Reading the ClpS interface through mutations in a minibinder

A tyrosine presents its broad aromatic ring from a helix of the target, the ATP-dependent Clp protease adaptor ClpS from Planctomycetaceae. Beside it lie a pair of valines and, on another helix, an isoleucine flanked by acidic residues. All structures and binding changes here are computed, not measured in the lab.

Target: MIATPDVSEPEAQVRPKHRAEPSKTKPKKQPQYAVIVLNDDLHTYDYVIEALCRVCGHSVVSAYQLAKEVDETGRAIVWTGTLELAELKRDQLRGFGPDTYARQPVEFPLGVVIEPLPA

Starting binder: SEEQEKLLHALLRVLTFFLKNGLISVEEGEELEKEVVANVGDPERINEIIIEFLDRQLEKVKKDEHRKESEEFKKLAEEYRDEVIRKRNQ

Here is the predicted structure of the unmutated complex.
Amino acid sequence: MIATPDVSEPEAQVRPKHRAEPSKTKPKKQPQYAVIVLNDDLHTYDYVIEALCRVCGHSVVSAYQLAKEVDETGRAIVWTGTLELAELKRDQLRGFGPDTYARQPVEFPLGVVIEPLPA
Amino acid sequence: SEEQEKLLHALLRVLTFFLKNGLISVEEGEELEKEVVANVGDPERINEIIIEFLDRQLEKVKKDEHRKESEEFKKLAEEYRDEVIRKRNQ
Repeated sequence: MIATPDVSEPEAQVRPKHRAEPSKTKPKKQPQYAVIVLNDDLHTYDYVIEALCRVCGHSVVSAYQLAKEVDETGRAIVWTGTLELAELKRDQLRGFGPDTYARQPVEFPLGVVIEPLPA
Repeated sequence: SEEQEKLLHALLRVLTFFLKNGLISVEEGEELEKEVVANVGDPERINEIIIEFLDRQLEKVKKDEHRKESEEFKKLAEEYRDEVIRKRNQ
């Protein structure tokens, strides 16, 4: 694929990747992204807490406070960082497995989205 | 490890139950978790810490006969204590 100098930056467009490209002018600060868990009323506190501990490295108490925020406000930021790592965290949370703490197992994935943080 | 998985599971279940039911403060939960984490690598000591915590909470329930959550708490505490006793006899 050939990139043009005035191409907009759509995610579907592929620019040529060349080591010879002058990429030394990257921004001083990498853009930050938030990984956000959304409330669904079906996943248990136990499940959400375990997922946050294992995927995002939260303490149990910290994960509880986040699960409570999700429950009470509808969403919570559970991790922040670069886009590539945020996508990894999102995929790991979505793929954490079924919630077997519930009386009836919850088979659908945890609702997780990524939002850019203001520069 | 299998021992770390058991630790996470037990701590998660205990803390989740007590925090979501307002039976301990966030600060009390942090103190328990900190003590458990400080003893990673010593599963017998971790189990003692959790059992001692549960025993203290059972004494509170015994003195507070009108506490609505007491039967669920009692069940959780007894299940955990029974599991620890069973493992010691292996």

That tyrosine is the target's Y64, and the valines are V60 and V61. The 90-residue binder lays its first helix across the target's D46, I49, E50, V60 and Y64, also reaching R54 and the loop residue Y101. Its second helix meets the target's S59, V60, V61 and Q65. Every mutation is in the binder, and each variant is built from and compared with the best design so far.

The first variant combines V26->I, where the helix 2 valine touches the target's Q65, with N47->A, away from the interface in helix 3. Predicted affinity rises, and both mutations are carried forward. The isoleucine reaches the target's V61 and Y64 as well as Q65. Its extra carbon plausibly fills nonpolar space, although the alanine may contribute too.

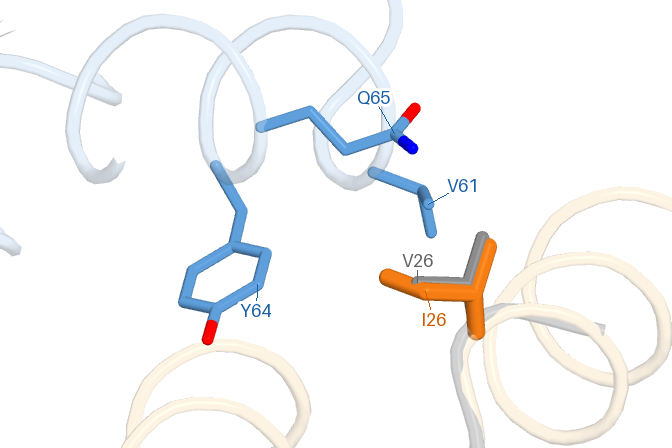
V26->I beside the target's V61, Y64 and Q65, with the old side chain gray, the new one orange and target residues blue. In every panel, a dashed line is a polar contact in that particular model; some don't hold up in repeat predictions, and the text doesn't count them.

R13->Q replaces an arginine that forms a salt bridge with the target's D46 and leans on Y101, while E30->Q changes a glutamate against the target's V61. The pair comes out behind in the prediction. Q30 keeps its contact, but Q13 disengages and the binder's H9 loses Y101. A new salt bridge from the binder's K20 to D46 apparently cannot compensate.

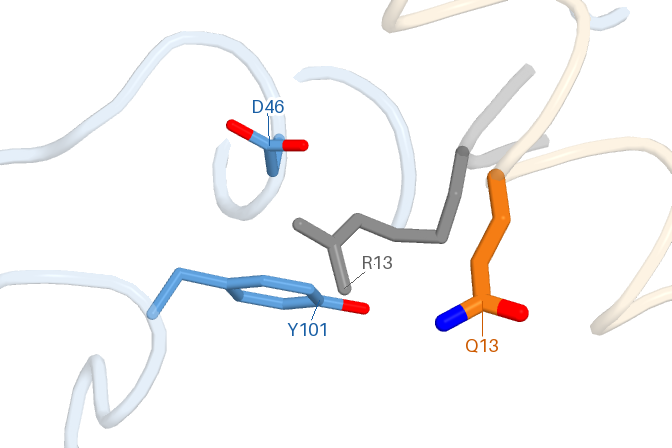
R13->Q with the target's D46 and Y101.

Tyrosines enter helix 2 with I26->Y and E33->Y. I26 lies against the target's V61, Y64 and Q65; E33 touches S59 and V60 and hydrogen-bonds to the backbone of V60 and V61. Predicted binding is much weaker. Y26 keeps the same neighbors, but Y33 only rests on V60. The lost hydrogen bonds probably matter, since a carboxylate suits exposed backbone NH groups at the start of a helix.

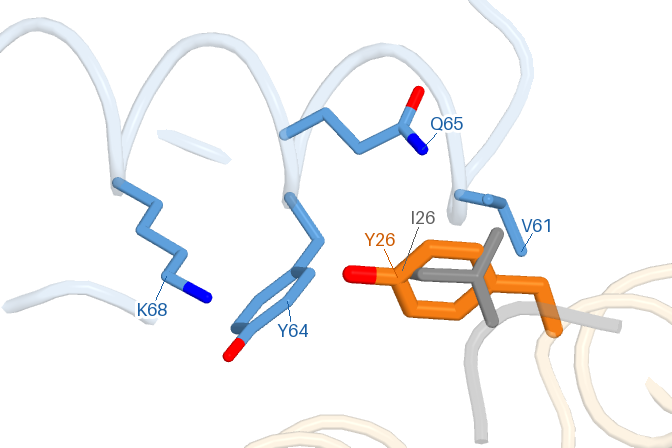
I26->Y with the target's V61, Y64, Q65 and K68.

R13->Y alters the partner of the target's D46 and Y101, and L15->Q alters a leucine resting on the target's V60. The combination is predicted to be severely damaging, and the binder cannot be placed reliably. Losing a positive charge and a nonpolar contact could each be responsible.

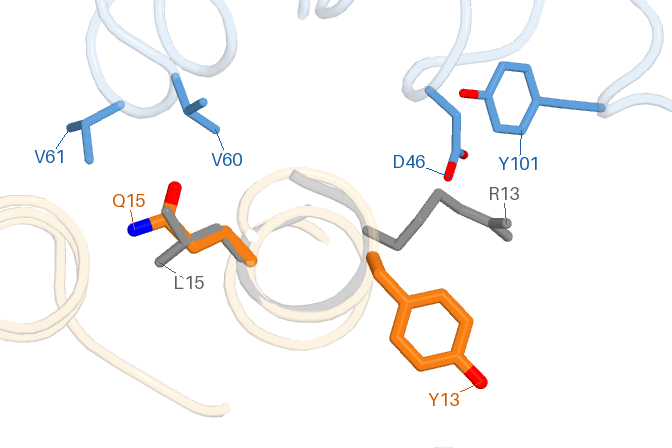
R13->Y and L15->Q with the target's D46, V60, V61 and Y101.

Next come T16->K and L19->F. The threonine sits against the target's Y45, D46 and I49, while the leucine lies on Y64, to which it also makes a backbone hydrogen bond. Predicted affinity falls steeply, leaving no trustworthy arrangement to inspect. Both replacements are larger and may crowd the helix off the surface.

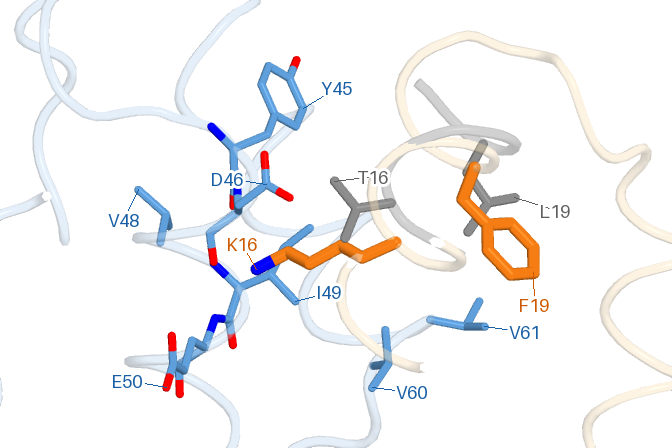
T16->K and L19->F laid onto the earlier design's pose, near the target's Y45, D46, I49, V60 and V61.

L15->Y and I26->K change the binder's contact with V60 and its contact with V61, Y64 and Q65, respectively. This variant finishes far behind in the prediction, with its placement uncertain. A bulky ring and a charged amine may both fit poorly where aliphatic side chains meet valines.

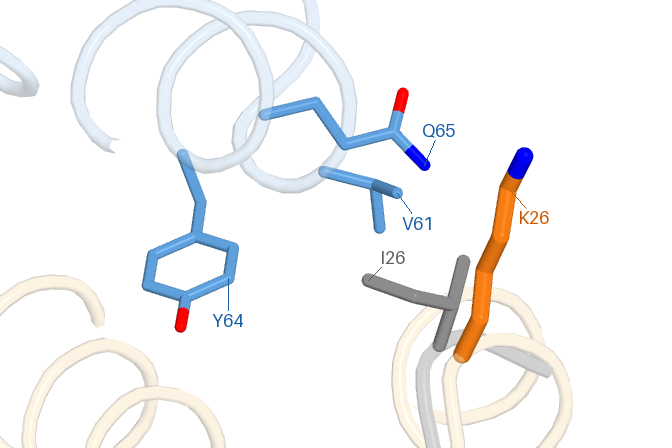
I26->K with the target's V61, Y64 and Q65.

In helix 1, L12->Q replaces a leucine touching the target's I49, E50 and V60, and K20->E reverses a charge beside the target's Y45. The mutations are predicted to be tolerated, without a gain, and neither is kept. Q12 retains those neighbors and adds a hydrogen bond to the backbone of D46, perhaps offsetting its polarity. E20 still touches Y45.

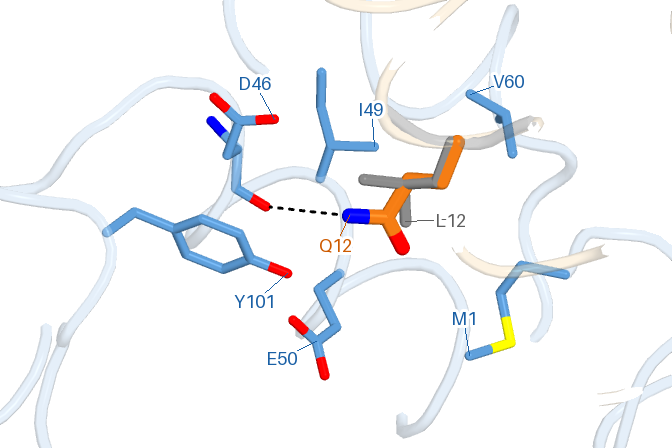
L12->Q with the target's D46, I49, E50, V60 and Y101.

T16->K, at the contact with the target's Y45, D46 and I49, is now paired with L19->W, at the contact with Y64. They are predicted to diminish binding greatly, and no dependable complex emerges. Crowding is again plausible, but because both variants with a ring at 19 contain K16, the causes cannot be separated.

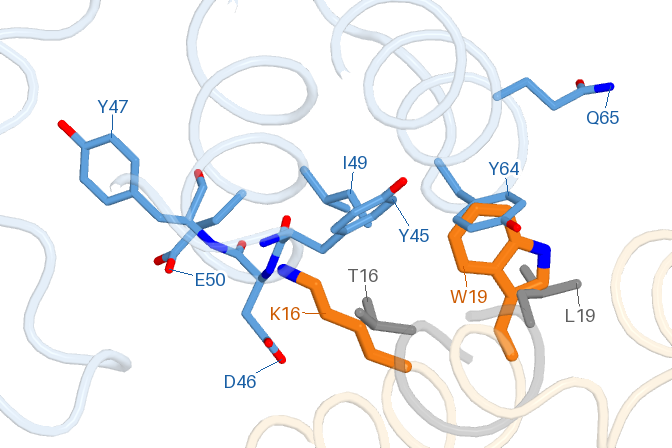
T16->K and L19->W laid onto the earlier design's pose, near the target's Y45, D46, I49 and Y64.

L12->F puts a ring where leucine meets the target's I49, E50 and V60, and I26->R puts a charge where isoleucine meets V61, Y64 and Q65. Predicted binding is far weaker, and the binder's position is unresolved. Arginine may share lysine's apparent mismatch with this patch, or phenylalanine may need more room than leucine or glutamine.

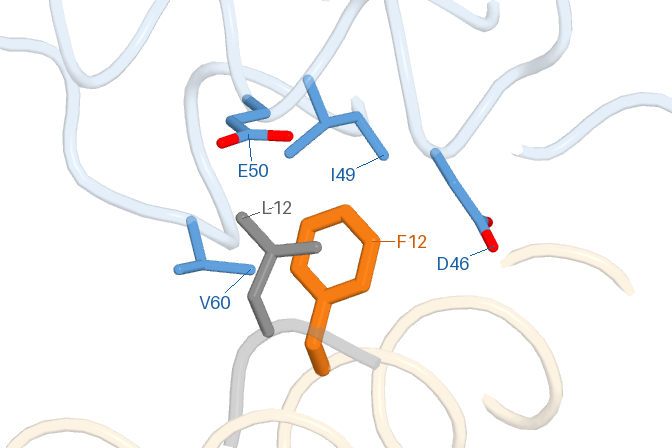
L12->F with the target's D46, I49, E50 and V60.

L15->G and L19->N replace the leucines lying on the target's V60 and Y64. Predicted affinity falls sharply, with no credible docking. Both mutations remove nonpolar surface, and glycine also tends to loosen a helix, so the interface and the fold may suffer together.

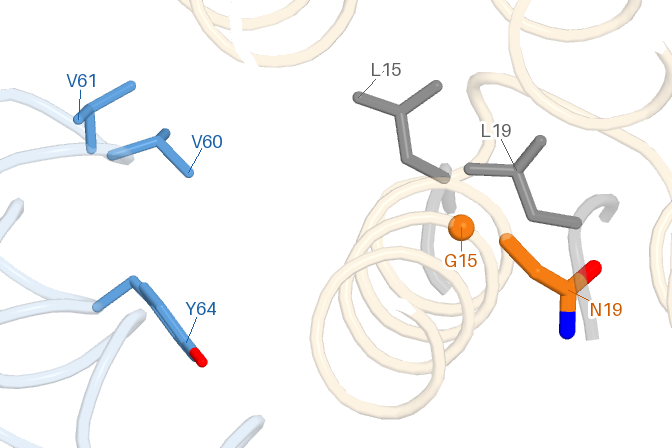
L15->G and L19->N with the target's V60, V61 and Y64.

L12->Q returns, at the contact with the target's I49, E50 and V60, alongside L19->V at Y64. This pairing is predicted to be very damaging. Q12 no longer reaches I49, and V19 touches Y64 without the backbone hydrogen bond. Since Q12 was tolerated earlier, suspicion falls on the shorter, branched valine, which may seat the helix differently.

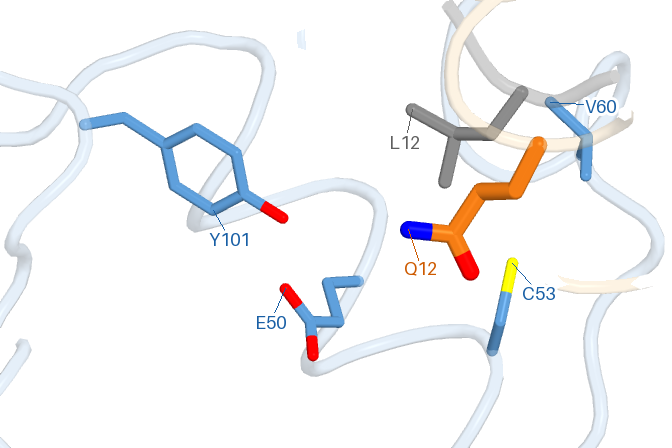
L12->Q with the target's E50, C53, V60 and Y101, the old binder laid onto the new pose.

Another variant joins L19->V, again at the target's Y64, to G29->T, where a helix 2 glycine grazes the target's V61. It comes out far behind in the prediction and has no reliable placement. That strengthens the case against V19, though threonine could also crowd the space glycine leaves.

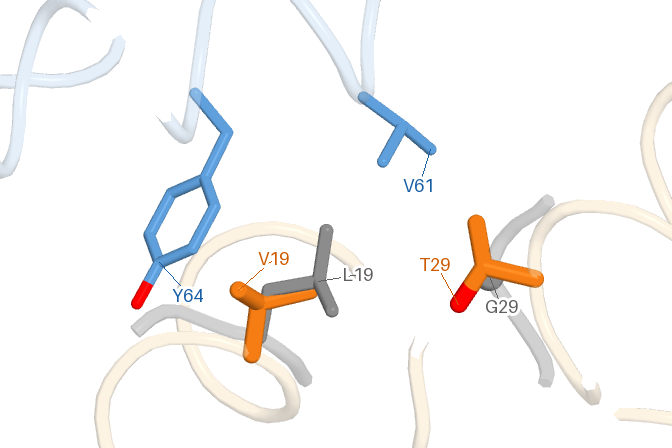
L19->V and G29->T laid onto the earlier design's pose, with the target's V61 and Y64.

L15->P and E30->L change residues touching the target's V60 and V61, respectively. Predicted binding weakens drastically, and how the chains would meet is unclear. Proline is the likelier cause, because it lacks the backbone NH needed in the middle of a helix.

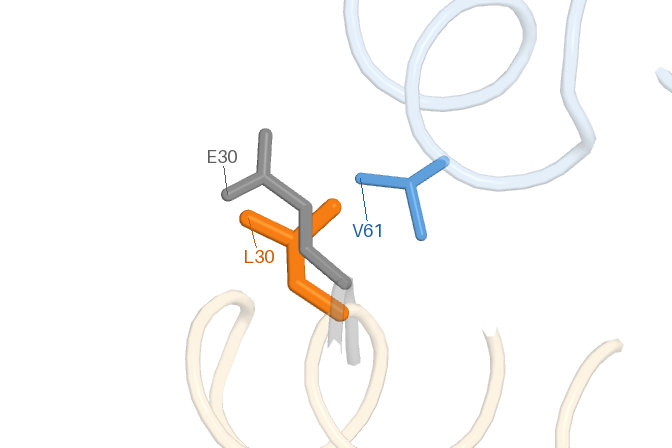
E30->L laid onto the earlier design's pose, beside the target's V61.

R13->M changes the arginine at the target's D46 and Y101, while I26->H changes the isoleucine at V61, Y64 and Q65. Together they are predicted to diminish binding substantially. M13 only brushes D46. H26 gains a hydrogen bond to Q65 but leaves Y64, and the binder's T16 and K20 lose Y45. The new bond seems a poor trade for the salt bridge and packing.

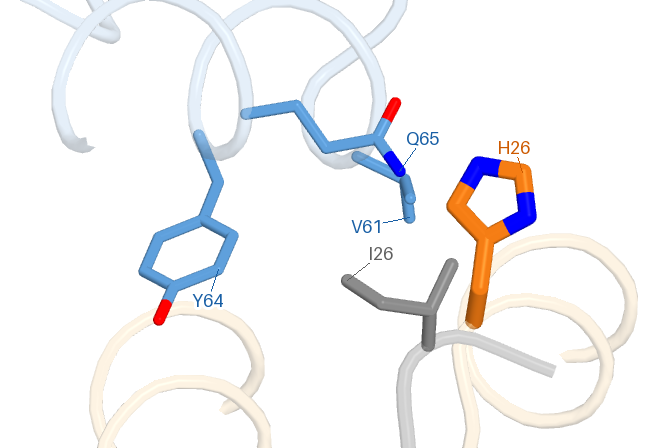
I26->H with the target's V61, Y64 and Q65.

Leucines arrive through I26->L, at the target's V61, Y64 and Q65, and E30->L, at V61. Predicted affinity is about unchanged, so the best design so far stays. L26 holds Y64 and Q65, and L30 touches V61. Position 26 appears comfortable with a medium aliphatic residue, and the tolerance of L30 points further toward proline in the earlier pairing.

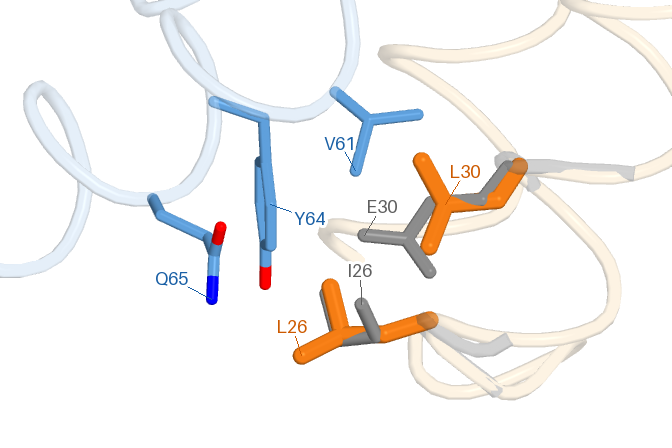
I26->L and E30->L with the target's V61, Y64 and Q65.

K20->I changes the lysine beside the target's Y45, and E33->W replaces the glutamate bonded to the backbone of V60 and V61. Predicted affinity falls a long way. I20 keeps Y45 and W33 rests on S59 and V60, but the hydrogen bonds vanish and the binder's L12 trades the target's I49 for C53. As with tyrosine, a ring seems unable to replace the carboxylate.

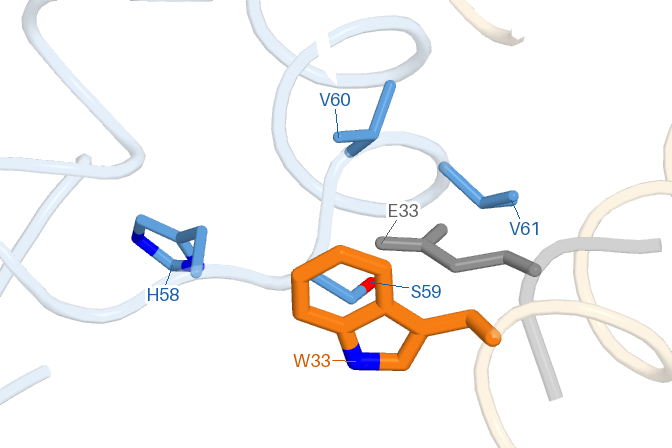
E33->W with the target's H58, S59, V60 and V61.

K34->Q in helix 2 and K87->L in helix 4 replace lysines that make no lasting contact with the target. The pair is predicted to be advantageous, and this becomes the best design so far. Neither new residue engages the target, so the contacts do not explain the gain.

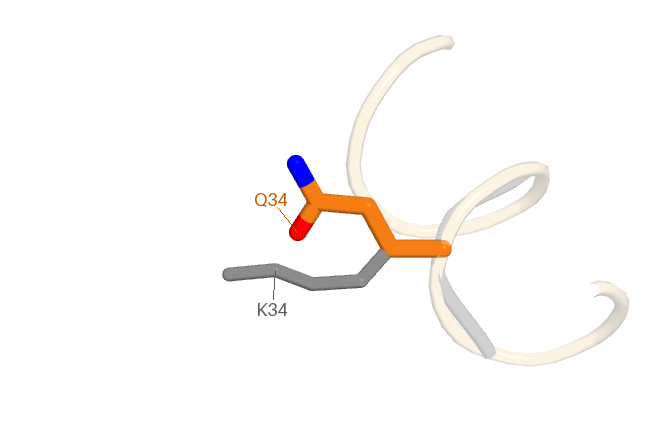
K34->Q, with no target residue close enough to draw.

G41->D in a loop and F73->Y in helix 4 also change residues off the interface. Both together are predicted to be tolerated, with no real change, and are not kept. The new side chains likewise stay clear of the target.

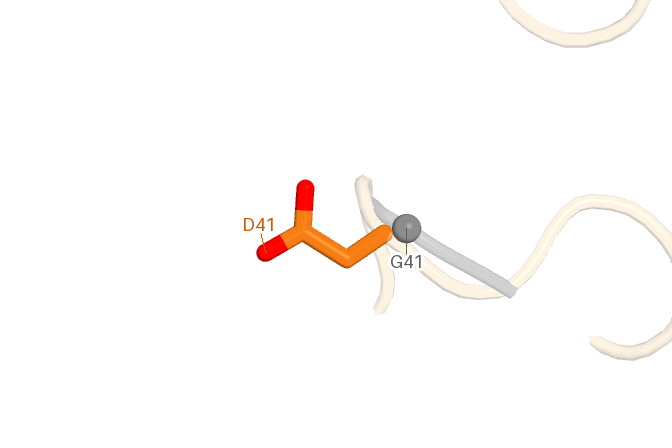
G41->D, with no target residue near enough to show.

H9->V replaces a histidine that touches and hydrogen-bonds to the target's Y101, and E33->S shortens the glutamate bonded to the backbone of V60 and V61. Predicted binding is weaker. V9 merely skims the target's R54 and Y101, and S33 skims V61. The binder's R13 loses its salt bridge to D46, though E5 gains one to R54. Both replacements appear too short to preserve the polar contacts.

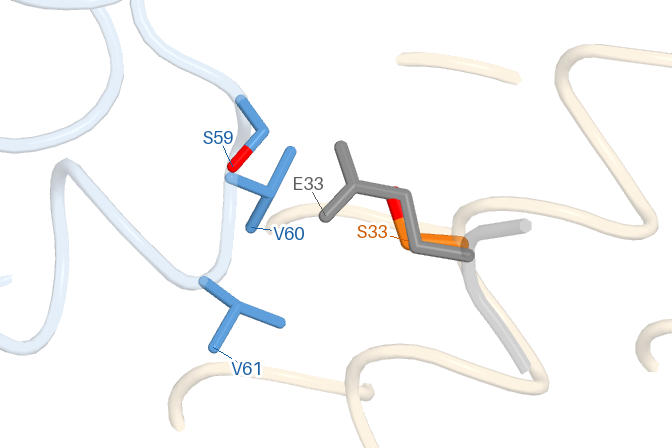
E33->S with the target's S59, V60 and V61.

The best design overall carries V26->I, K34->Q, N47->A and K87->L. Its predicted binding is stronger than the starting binder's, and its interface is modelled with confidence.

Final binder: SEEQEKLLHALLRVLTFFLKNGLISIEEGEELEQEVVANVGDPERIAEIIIEFLDRQLEKVKKDEHRKESEEFKKLAEEYRDEVIRLRNQ

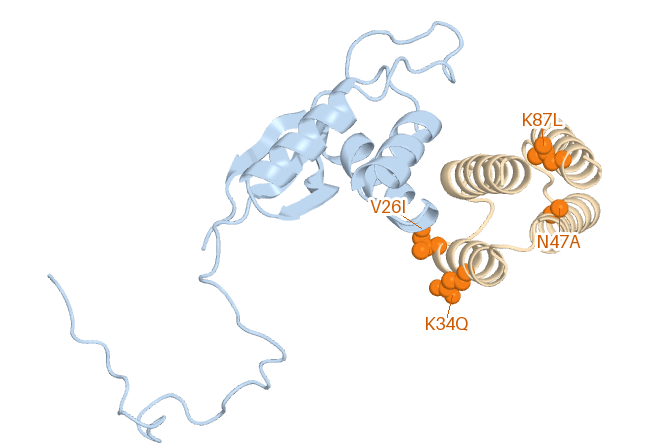
The whole final complex, target pale blue and binder pale orange, with side chains that differ from the start as orange spheres.

Because mutations came in pairs, what this target wants is inferred from patterns. The predictions favor a nonpolar center of moderate size: binder leucines at 15 and 19 against the target's V60 and Y64, and isoleucine or leucine at 26 by Y64 and Q65. They favor keeping the compact T16 against the target's Y45, D46 and I49. Around that center, they favor the binder's R13 paired with D46, H9 bonded to Y101, and E33 accepting hydrogen bonds from the backbone of V60 and V61.

There is some latitude in the binder, which can accept glutamine at 12, glutamate at 20 or leucine at 30. The predictions argue against rings or positive charges at 26, rings at 33, lysine at 16, and enlarging, shrinking or adding polarity to the leucines at 15 and 19, above all with residues likely to disrupt their helix.